# Fitting a helical minibinder to a GST N-terminal domain protein

A phenylalanine sits beside a proline in this binding site, offering an aromatic surface next to a run of greasy helical side chains and a patch of positive charge. It belongs to the target, a GST N-terminal domain-containing protein from Gammaproteobacteria.

Target sequence: MKVIRKLLGAIILFLDKVFTPSSINRSTEEQEVVDNATKNLKLYQFKSCPFCVKVRRQIKRLNLNIEIVEVKPGTSSETDLINLGGKRKVPCLRITKENSDKWLYESNDIIKYLEKEYF

Starting 67-residue minibinder: NPPSSDEDLSPAQFRRMMRQIIALIRRARRAVRAAARTASGEEDFRDRVFEIFFNTVIELQAVFNAD

Predicted complex (target, then binder):
Amino acid sequence: MKVIRKLLGAIILFLDKVFTPSSINRSTEEQEVVDNATKNLKLYQFKSCPFCVKVRRQIKRLNLNIEIVEVKPGTSSETDLINLGGKRKVPCLRITKENSDKWLYESNDIIKYLEKEYF
Amino acid sequence: NPPSSDEDLSPAQFRRMMRQIIALIRRARRAVRAAARTASGEEDFRDRVFEIFFNTVIELQAVFNAD
């Protein structure tokens, strides 16, 4: 079943490439405000994870510049996700502010959060 | 036949899996046809088609993982 799972992941990446979503446009000044506001965000992901693809598509639609963290075994990306976030699960949006460090799991919740905050 | 010594499916399990796959493909085809009639433009249609195929892929993964 590993081969089928890899194939389905590759199909999702292919579909995302063929059906790349359109992005909203902002004035340069509006985009600078958004880019400054999103510098505190990190998306923890696997590139070929279907739900991670869904979140990246939302980032494209909203024309956001969010740091992408590819989770790799034995690295700080994995240990931070587990120890600070609480779950070894992707996608996860990390929202770091001066007095808070929020870890938002579940692709649908991440998609709704980004729309509410930046649409 | 009691022994399924490898990851092989019984003939009944295989037929059930194939019915599930065919049903998912047929549903996706109907959904794409409906989107072609109701989409508000090319960009809306492209987004709907992606979502239809995305959901189909997720459900196919569940069919193959149901064992």
């Amino acid at each position: 079943m590993k081969v089928i799972r890899k194939l389905l992941g590759a199909i999702i990446l292919f579909l995302d490439k063929v059906f790349t979503p359109s992005s909203i446009n902002r004035s340069t000044e509006e985009q600078e405000v958004v880019d400054n506001a999103t510098k505190n965000l990190k998306l923890y992901q696997f590139k070929s994870c279907p739900f991670c693809v869904k979140v990246r598509r939302q980032i494209k639609r909203l024309n956001l510049n969010i740091e992408i963290v590819e989770v790799k075994p034995g690295t700080s990306s994995e240990t931070d996700l587990i120890n600070l976030g609480g779950k070894r699960k992707v996608p996860c949006l990390r929202i770091t502010k001066e007095n808070s460090d929020k870890w938002l799991y579940e692709s649908n919740d991440i998609i709704k959060y980004l729309e509410k905050e930046y649409f | 036949n009691p022994p399924s010594s490898d990851e092989d499916l019984s003939p009944a399990q295989f037929r059930r899996m194939m019915r599930q796959i065919i049903a998912l493909i047929r549903r996706a085809r109907r959904a794409v046809r409906a989107a072609a009639r109701t989409a508000s433009g090319e960009e809306d249609f492209r987004d709907r088609v992606f979502e239809i195929f995305f959901n189909t892929v997720i459900e196919l993964q569940a069919v193959f993982n149901a064992d």

All structures and binding outcomes here are computational estimates, and none has been measured. The binder meets the target through its second helix. Each candidate is built from and compared with the reference, the best design so far, and its mutations carry forward only if it becomes the new reference.

## Along the second helix

What happens on changing the binder's phenylalanine 50 to tyrosine and leucine 60 to tryptophan? The candidate is a far poorer predicted binder. In the reference, Phe50 lies against target Leu15, Asp16, Phe19 and Arg57, and Leu60 meets target Leu8. The larger replacements may crowd these surfaces, but the candidate cannot be placed reliably, so its contacts are unknown.

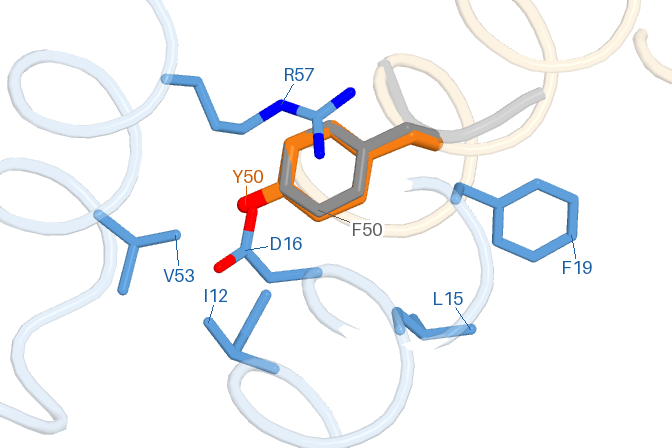
Phenylalanine 50 to tyrosine near target Leu15, Phe19 and Arg57, with the old side chain gray, the new one orange and target residues blue. Throughout, dashed lines are the polar contacts of just the one model drawn; a bond that most other predictions lack is treated as absent in the text.

How about valine 49 to alanine with phenylalanine 54 to isoleucine? This gives a poorer predicted binder. Ala49 lets go of target Phe19, while Ile54 keeps target Lys54 but loses Ile12, Pro50 and Phe51. Lost nonpolar contact may outweigh gains nearby, though neither mutation is tested alone.

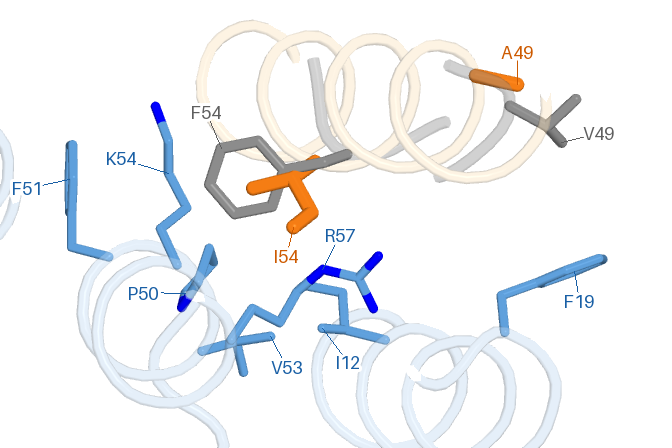
Phenylalanine 54 to isoleucine and valine 49 to alanine, with target Ile12, Phe19, Pro50, Phe51 and Lys54.

What follows from glutamate 43 to proline, arginine 46 to proline and isoleucine 58 to leucine? Predicted binding is about the same. Hydrogen bonds to target Ser22 and the backbone of Val18 and Thr20 disappear, but Pro46 still meets target Phe19, and Leu58 covers target Pro50 and Phe51. A new salt bridge from binder Asp47 to target Arg61 may compensate, or the lost bonds may matter little.

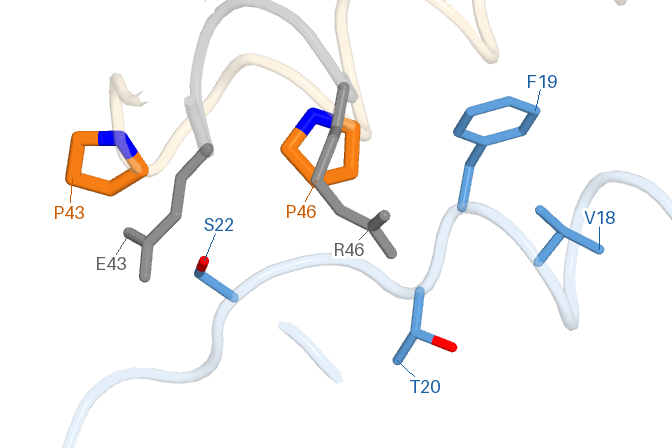
Arginine 46 to proline and glutamate 43 to proline, beside target Val18, Phe19, Thr20 and Ser22.

Where do glutamate 43 to glutamine and phenylalanine 53 to leucine lead? They yield a better predicted binder, which becomes the reference. Gln43 rests against target Ser22 without the earlier hydrogen bond, and Leu53 meets target Leu15 as the ring did. Leucine may fit more comfortably, but the contacts do not explain the gain.

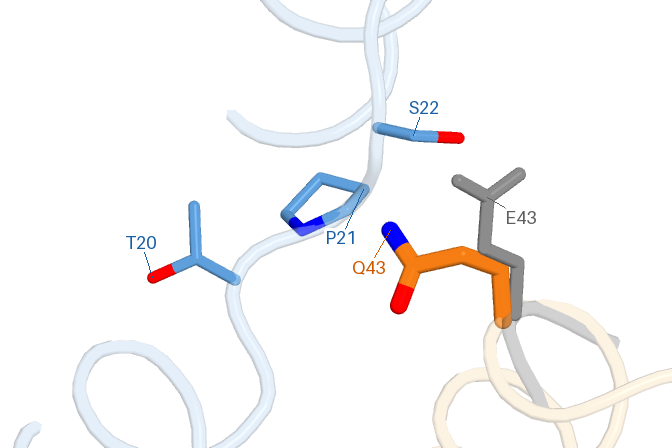
Glutamate 43 to glutamine, beside target Thr20, Pro21 and Ser22.

## The polar rim

What comes of serine 5 to isoleucine, aspartate 47 to valine and glutamine 61 to arginine? The result is a poorer predicted binder. Binder Ile5 reaches target Ile4, and binder Arg61 adds target Pro50 to its Leu8 contact, while Val47 loses a faint contact with target Pro21 and Arg57. Removing an acid and adding a base may be unfavorable beside this positively charged site.

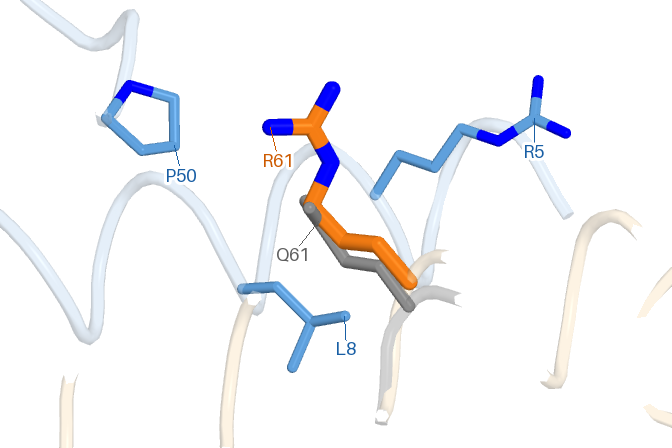
Glutamine 61 to arginine, near target Arg5, Leu8 and Pro50.

And if serine 5 to isoleucine is paired with arginine 46 to tyrosine? This too is a poorer predicted binder. Ile5 finds no lasting partner, and Tyr46 stays against target Phe19 but loses the hydrogen bond to Val18. The proline candidate lost that bond without an overall cost, so its loss alone is an unlikely explanation.

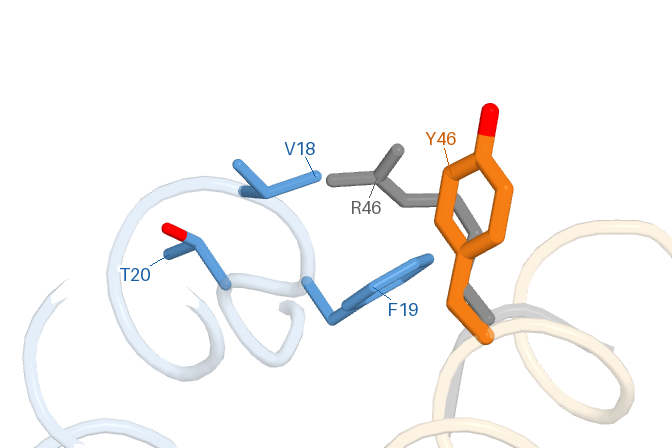
Arginine 46 to tyrosine, beside target Val18, Phe19 and Thr20.

## The hydrophobic stripe

How does the binder respond to phenylalanine 54 to tyrosine, isoleucine 58 to tyrosine and phenylalanine 64 to leucine? It becomes a far poorer predicted binder. Tyr54 gains a hydrogen bond to the backbone of target Pro50 but leaves Phe51, Tyr58 loses target Pro50, and Leu64 loses target Met1. Two bulky, polar-tipped rings may fit badly on this nonpolar patch.

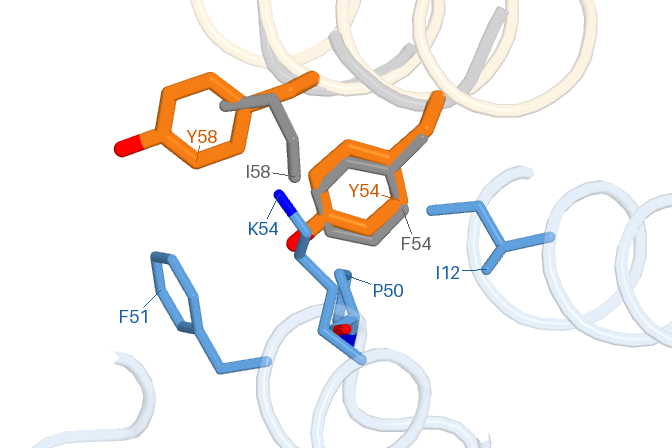
Phenylalanine 54 to tyrosine and isoleucine 58 to tyrosine, with target Ile12, Pro50, Phe51 and Lys54.

What about aspartate 47 to glutamate, phenylalanine 50 to isoleucine and valine 57 to isoleucine? A far poorer predicted binder results. The binder shifts, with Glu47 bonding to target Ser22. Ile50 retains only target Phe19, and Ile57 keeps target Ile12 but loses Leu8. Isoleucine probably cannot span the surface that Phe50 covers, although the other mutations may share the blame.

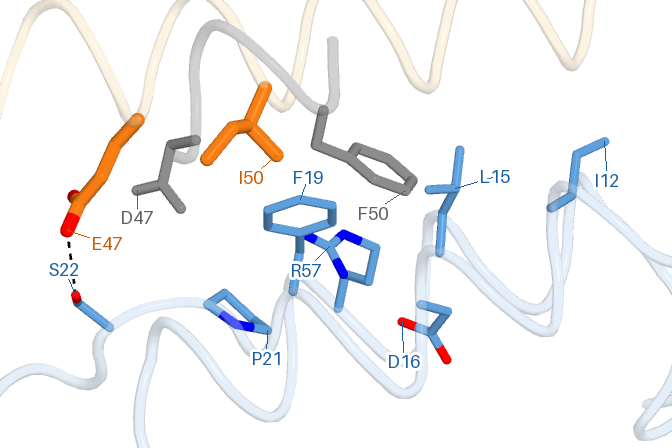
Phenylalanine 50 to isoleucine and aspartate 47 to glutamate, with target Leu15, Phe19, Ser22 and Arg57.

What do glutamine 43 to glutamate, valine 49 to alanine and phenylalanine 64 to valine do together? They make a poorer predicted binder. All three positions keep their partners, and Glu43 regains a hydrogen bond to target Ser22, while binder Arg46 loses its bond to target Val18. The contacts explain little, but both candidates with Ala49 fall behind, suggesting that alanine covers target Phe19 too thinly.

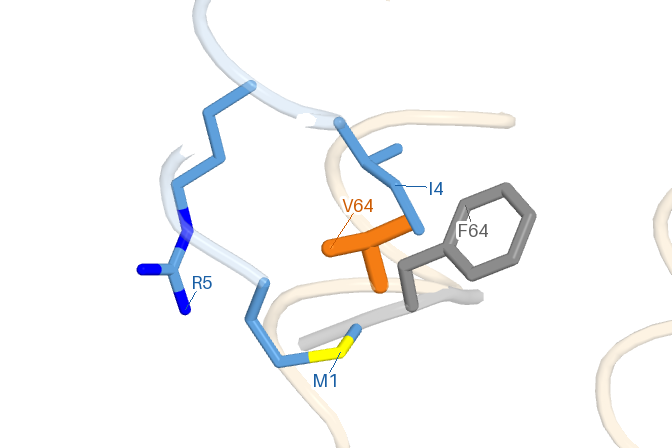
Phenylalanine 64 to valine, near target Met1, Ile4 and Arg5.

How do phenylalanine 54 to isoleucine, leucine 60 to methionine and phenylalanine 64 to valine fare? This candidate is a better predicted binder and takes over as the reference. Ile54 holds target Ile12 and Pro50 while giving up Phe51 and Lys54. Met60 settles against target Leu8, which leucine only grazed, and Val64 adds target Arg5. Binder Asn55 also gains a hydrogen bond to target Lys54. Flexible methionine may improve the fit, but no mutation is isolated. Ile54 and Val64 each appeared in a losing candidate, a reminder that a group's outcome need not apply to every member.

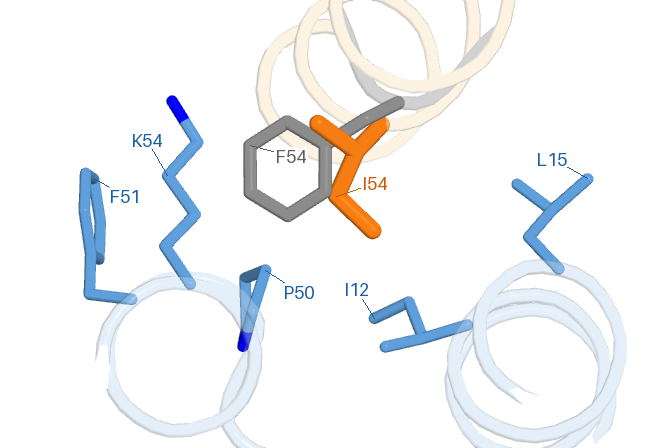
Phenylalanine 54 to isoleucine, among target Ile12, Leu15, Pro50, Phe51 and Lys54.

## The N-terminal loop and the helix face

What is the effect of serine 4 to glutamate and aspartate 6 to glutamate? The candidate is a comparable predicted binder. Glu4 stays clear of the target, while Glu6 trades a glancing contact with target Met1 for a salt bridge to Arg5. Such a bridge from a loop may barely repay the cost of displacing water and restricting motion.

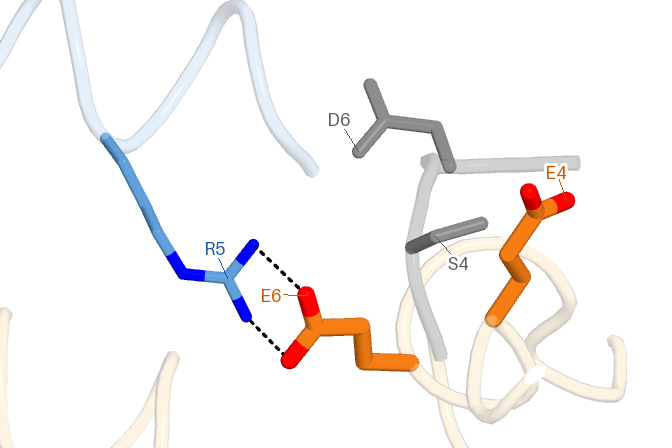
Aspartate 6 to glutamate and serine 4 to glutamate, with target Arg5 and the old binder laid onto the new pose.

What if serine 4 to aspartate accompanies isoleucine 54 to lysine? The pair produces a far poorer predicted binder. Position 4 still has no stable partner. The new lysine keeps target Ile12 but loses Pro50, and binder Asn55 loses its bond to the target's own Lys54. A positive charge on a nonpolar patch, near another lysine, is the likely problem.

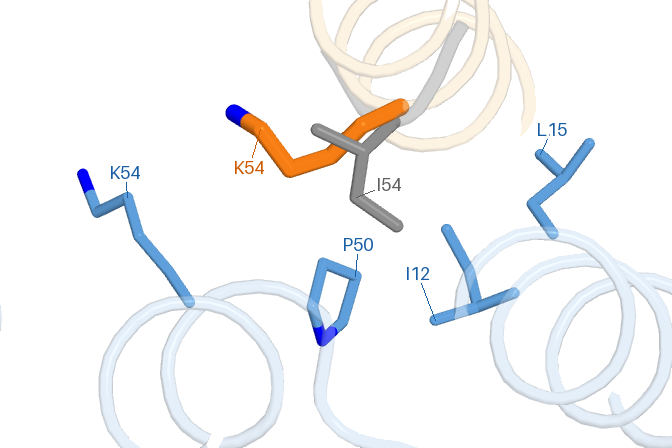
Isoleucine 54 to lysine, near target Ile12, Leu15, Pro50 and Lys54.

How do aspartate 6 to tryptophan and valine 64 to glutamine turn out? This is a far poorer predicted binder as well. Trp6 reaches target Ile4, but Gln64 only skims target Met1, Ile4 and Leu8, where valine sat against Met1, Ile4 and Arg5. Binder Leu9 also leaves target Met1. A polar amide seems ill suited to this greasy end of the site.

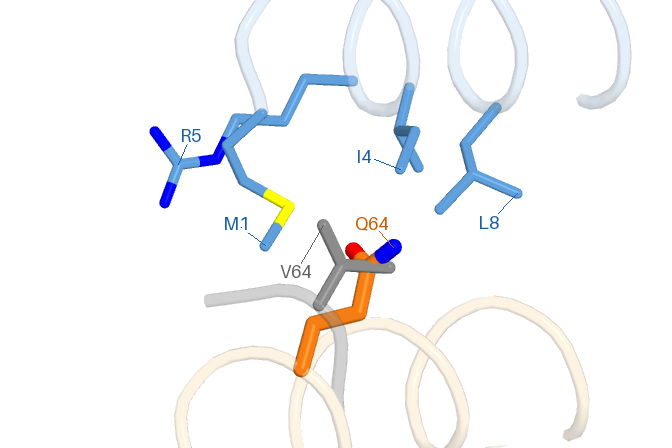
Valine 64 to glutamine, near target Met1, Ile4, Arg5 and Leu8.

## The two ends of the interface

What happens with arginine 46 to glycine and aspartate 67 to glutamine? Predicted binding hardly changes. Gly46 gives up the bond to target Val18 and only brushes Phe19, while Gln67 makes a new contact with target Met1. The effects may cancel, or both may be small.

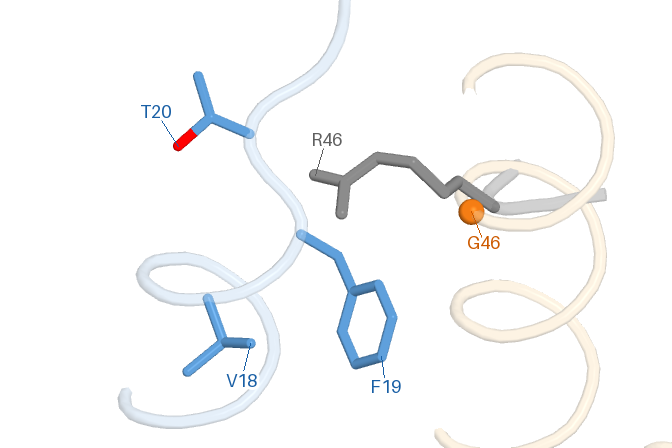
Arginine 46 to glycine, beside target Val18, Phe19 and Thr20.

And serine 4 to glutamate with serine 5 to glutamate? These leave a similar predicted binder. Neither position engages the target consistently before or after, so the added charge probably sits too far away to matter.

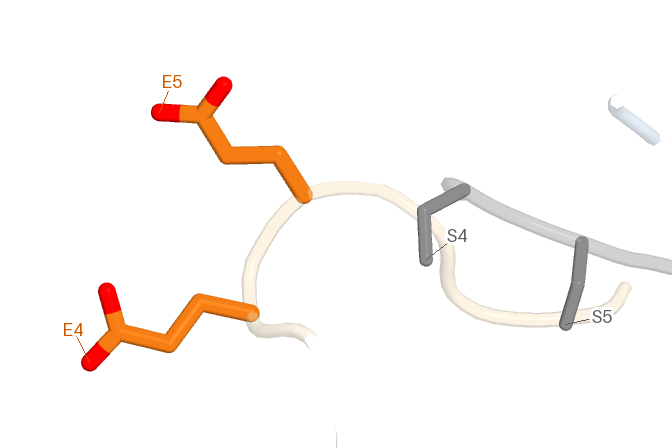
Serine 5 to glutamate and serine 4 to glutamate, with the old binder laid onto the new pose and no target residue near enough to draw.

What results from glutamine 43 to arginine, arginine 46 to histidine and glutamate 51 to leucine? The candidate is a poorer predicted binder. Arg43 preserves the hydrogen bond to target Ser22, His46 keeps target Phe19 but loses Val18, and Leu51 forfeits the salt bridge to target Lys54. Since position 46 has accepted drastic changes, the missing bridge is a plausible cause.

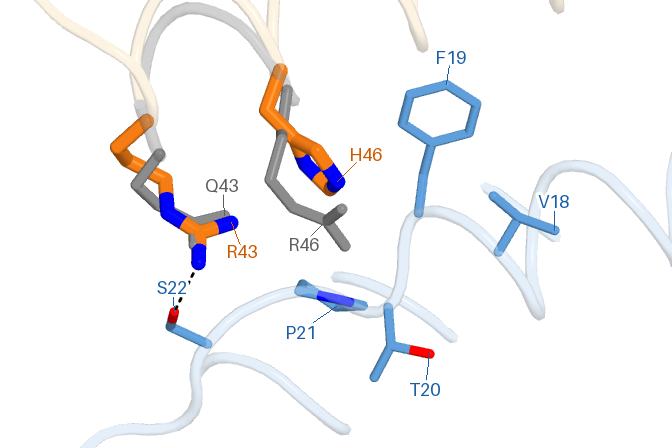
Arginine 46 to histidine and glutamine 43 to arginine, beside target Val18, Phe19 and Ser22.

Where does glutamine 43 to glutamate with aspartate 67 to glutamine land? It gives a better predicted binder and a new reference. Glu43 loses the hydrogen bond to target Ser22 and barely reaches it, while Gln67 rests on target Met1. Elsewhere, binder Asp47 forms a salt bridge with target Arg57, Phe50 exchanges target Asp16 for Val53, and Val64 leaves target Ile4. The gain may reflect this overall resettling, since neither mutation brought an improvement in its earlier combination.

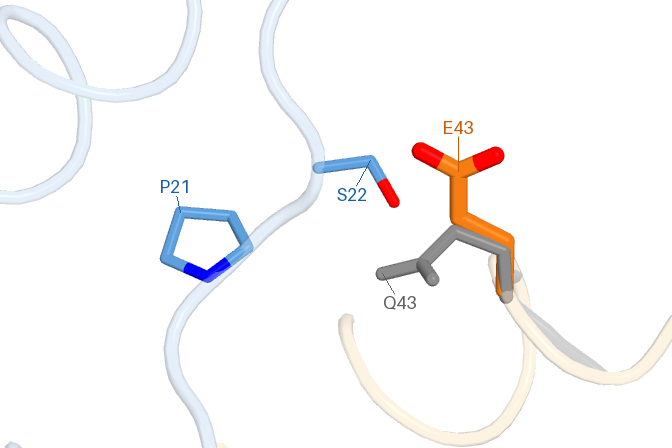
Glutamine 43 to glutamate, beside target Pro21 and Ser22.

## The whole interface

This last reference is the best of the series and a far better predicted binder than the start. It carries Leu53, Ile54, Met60, Val64 and Gln67, with position 43 back at glutamate.

Final sequence: NPPSSDEDLSPAQFRRMMRQIIALIRRARRAVRAAARTASGEEDFRDRVFEILINTVIEMQAVVNAQ

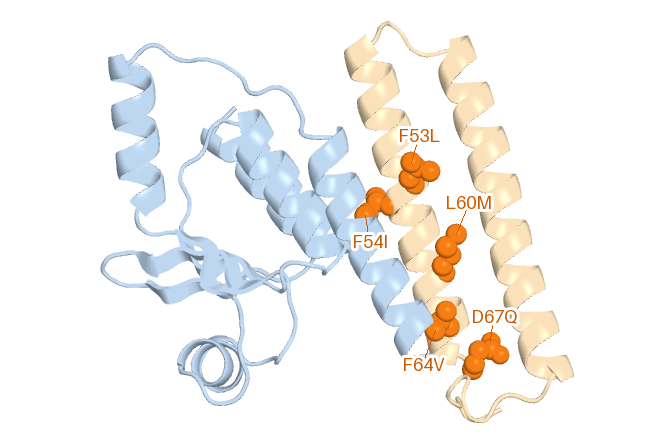
The final complex, with the target pale blue, the binder pale orange and side chains that differ from the start as orange spheres.

The predictions favor a continuous nonpolar stripe along the binder's second helix, though the grouped mutations leave individual preferences tentative. Phe50 spans target Leu15, Phe19, Val53 and Arg57, flanked by binder Val49 and Leu53. Medium-sized hydrophobic side chains at binder positions 54, 57, 58 and 60 cover target Leu8, Ile12, Pro50 and Phe51, and a nonpolar residue at 64 meets target Met1.

At the rim, the predictions favor acids at binder positions 47 and 51, facing target Arg57 and Lys54. Binder positions 43 and 46 appear more forgiving, and extra acids in the N-terminal loop add little. The combinations to avoid are those that replace Phe50, shrink Val49, crowd the stripe with tyrosine or tryptophan, remove those rim acids, or put a charge at 54 or a polar side chain at 64.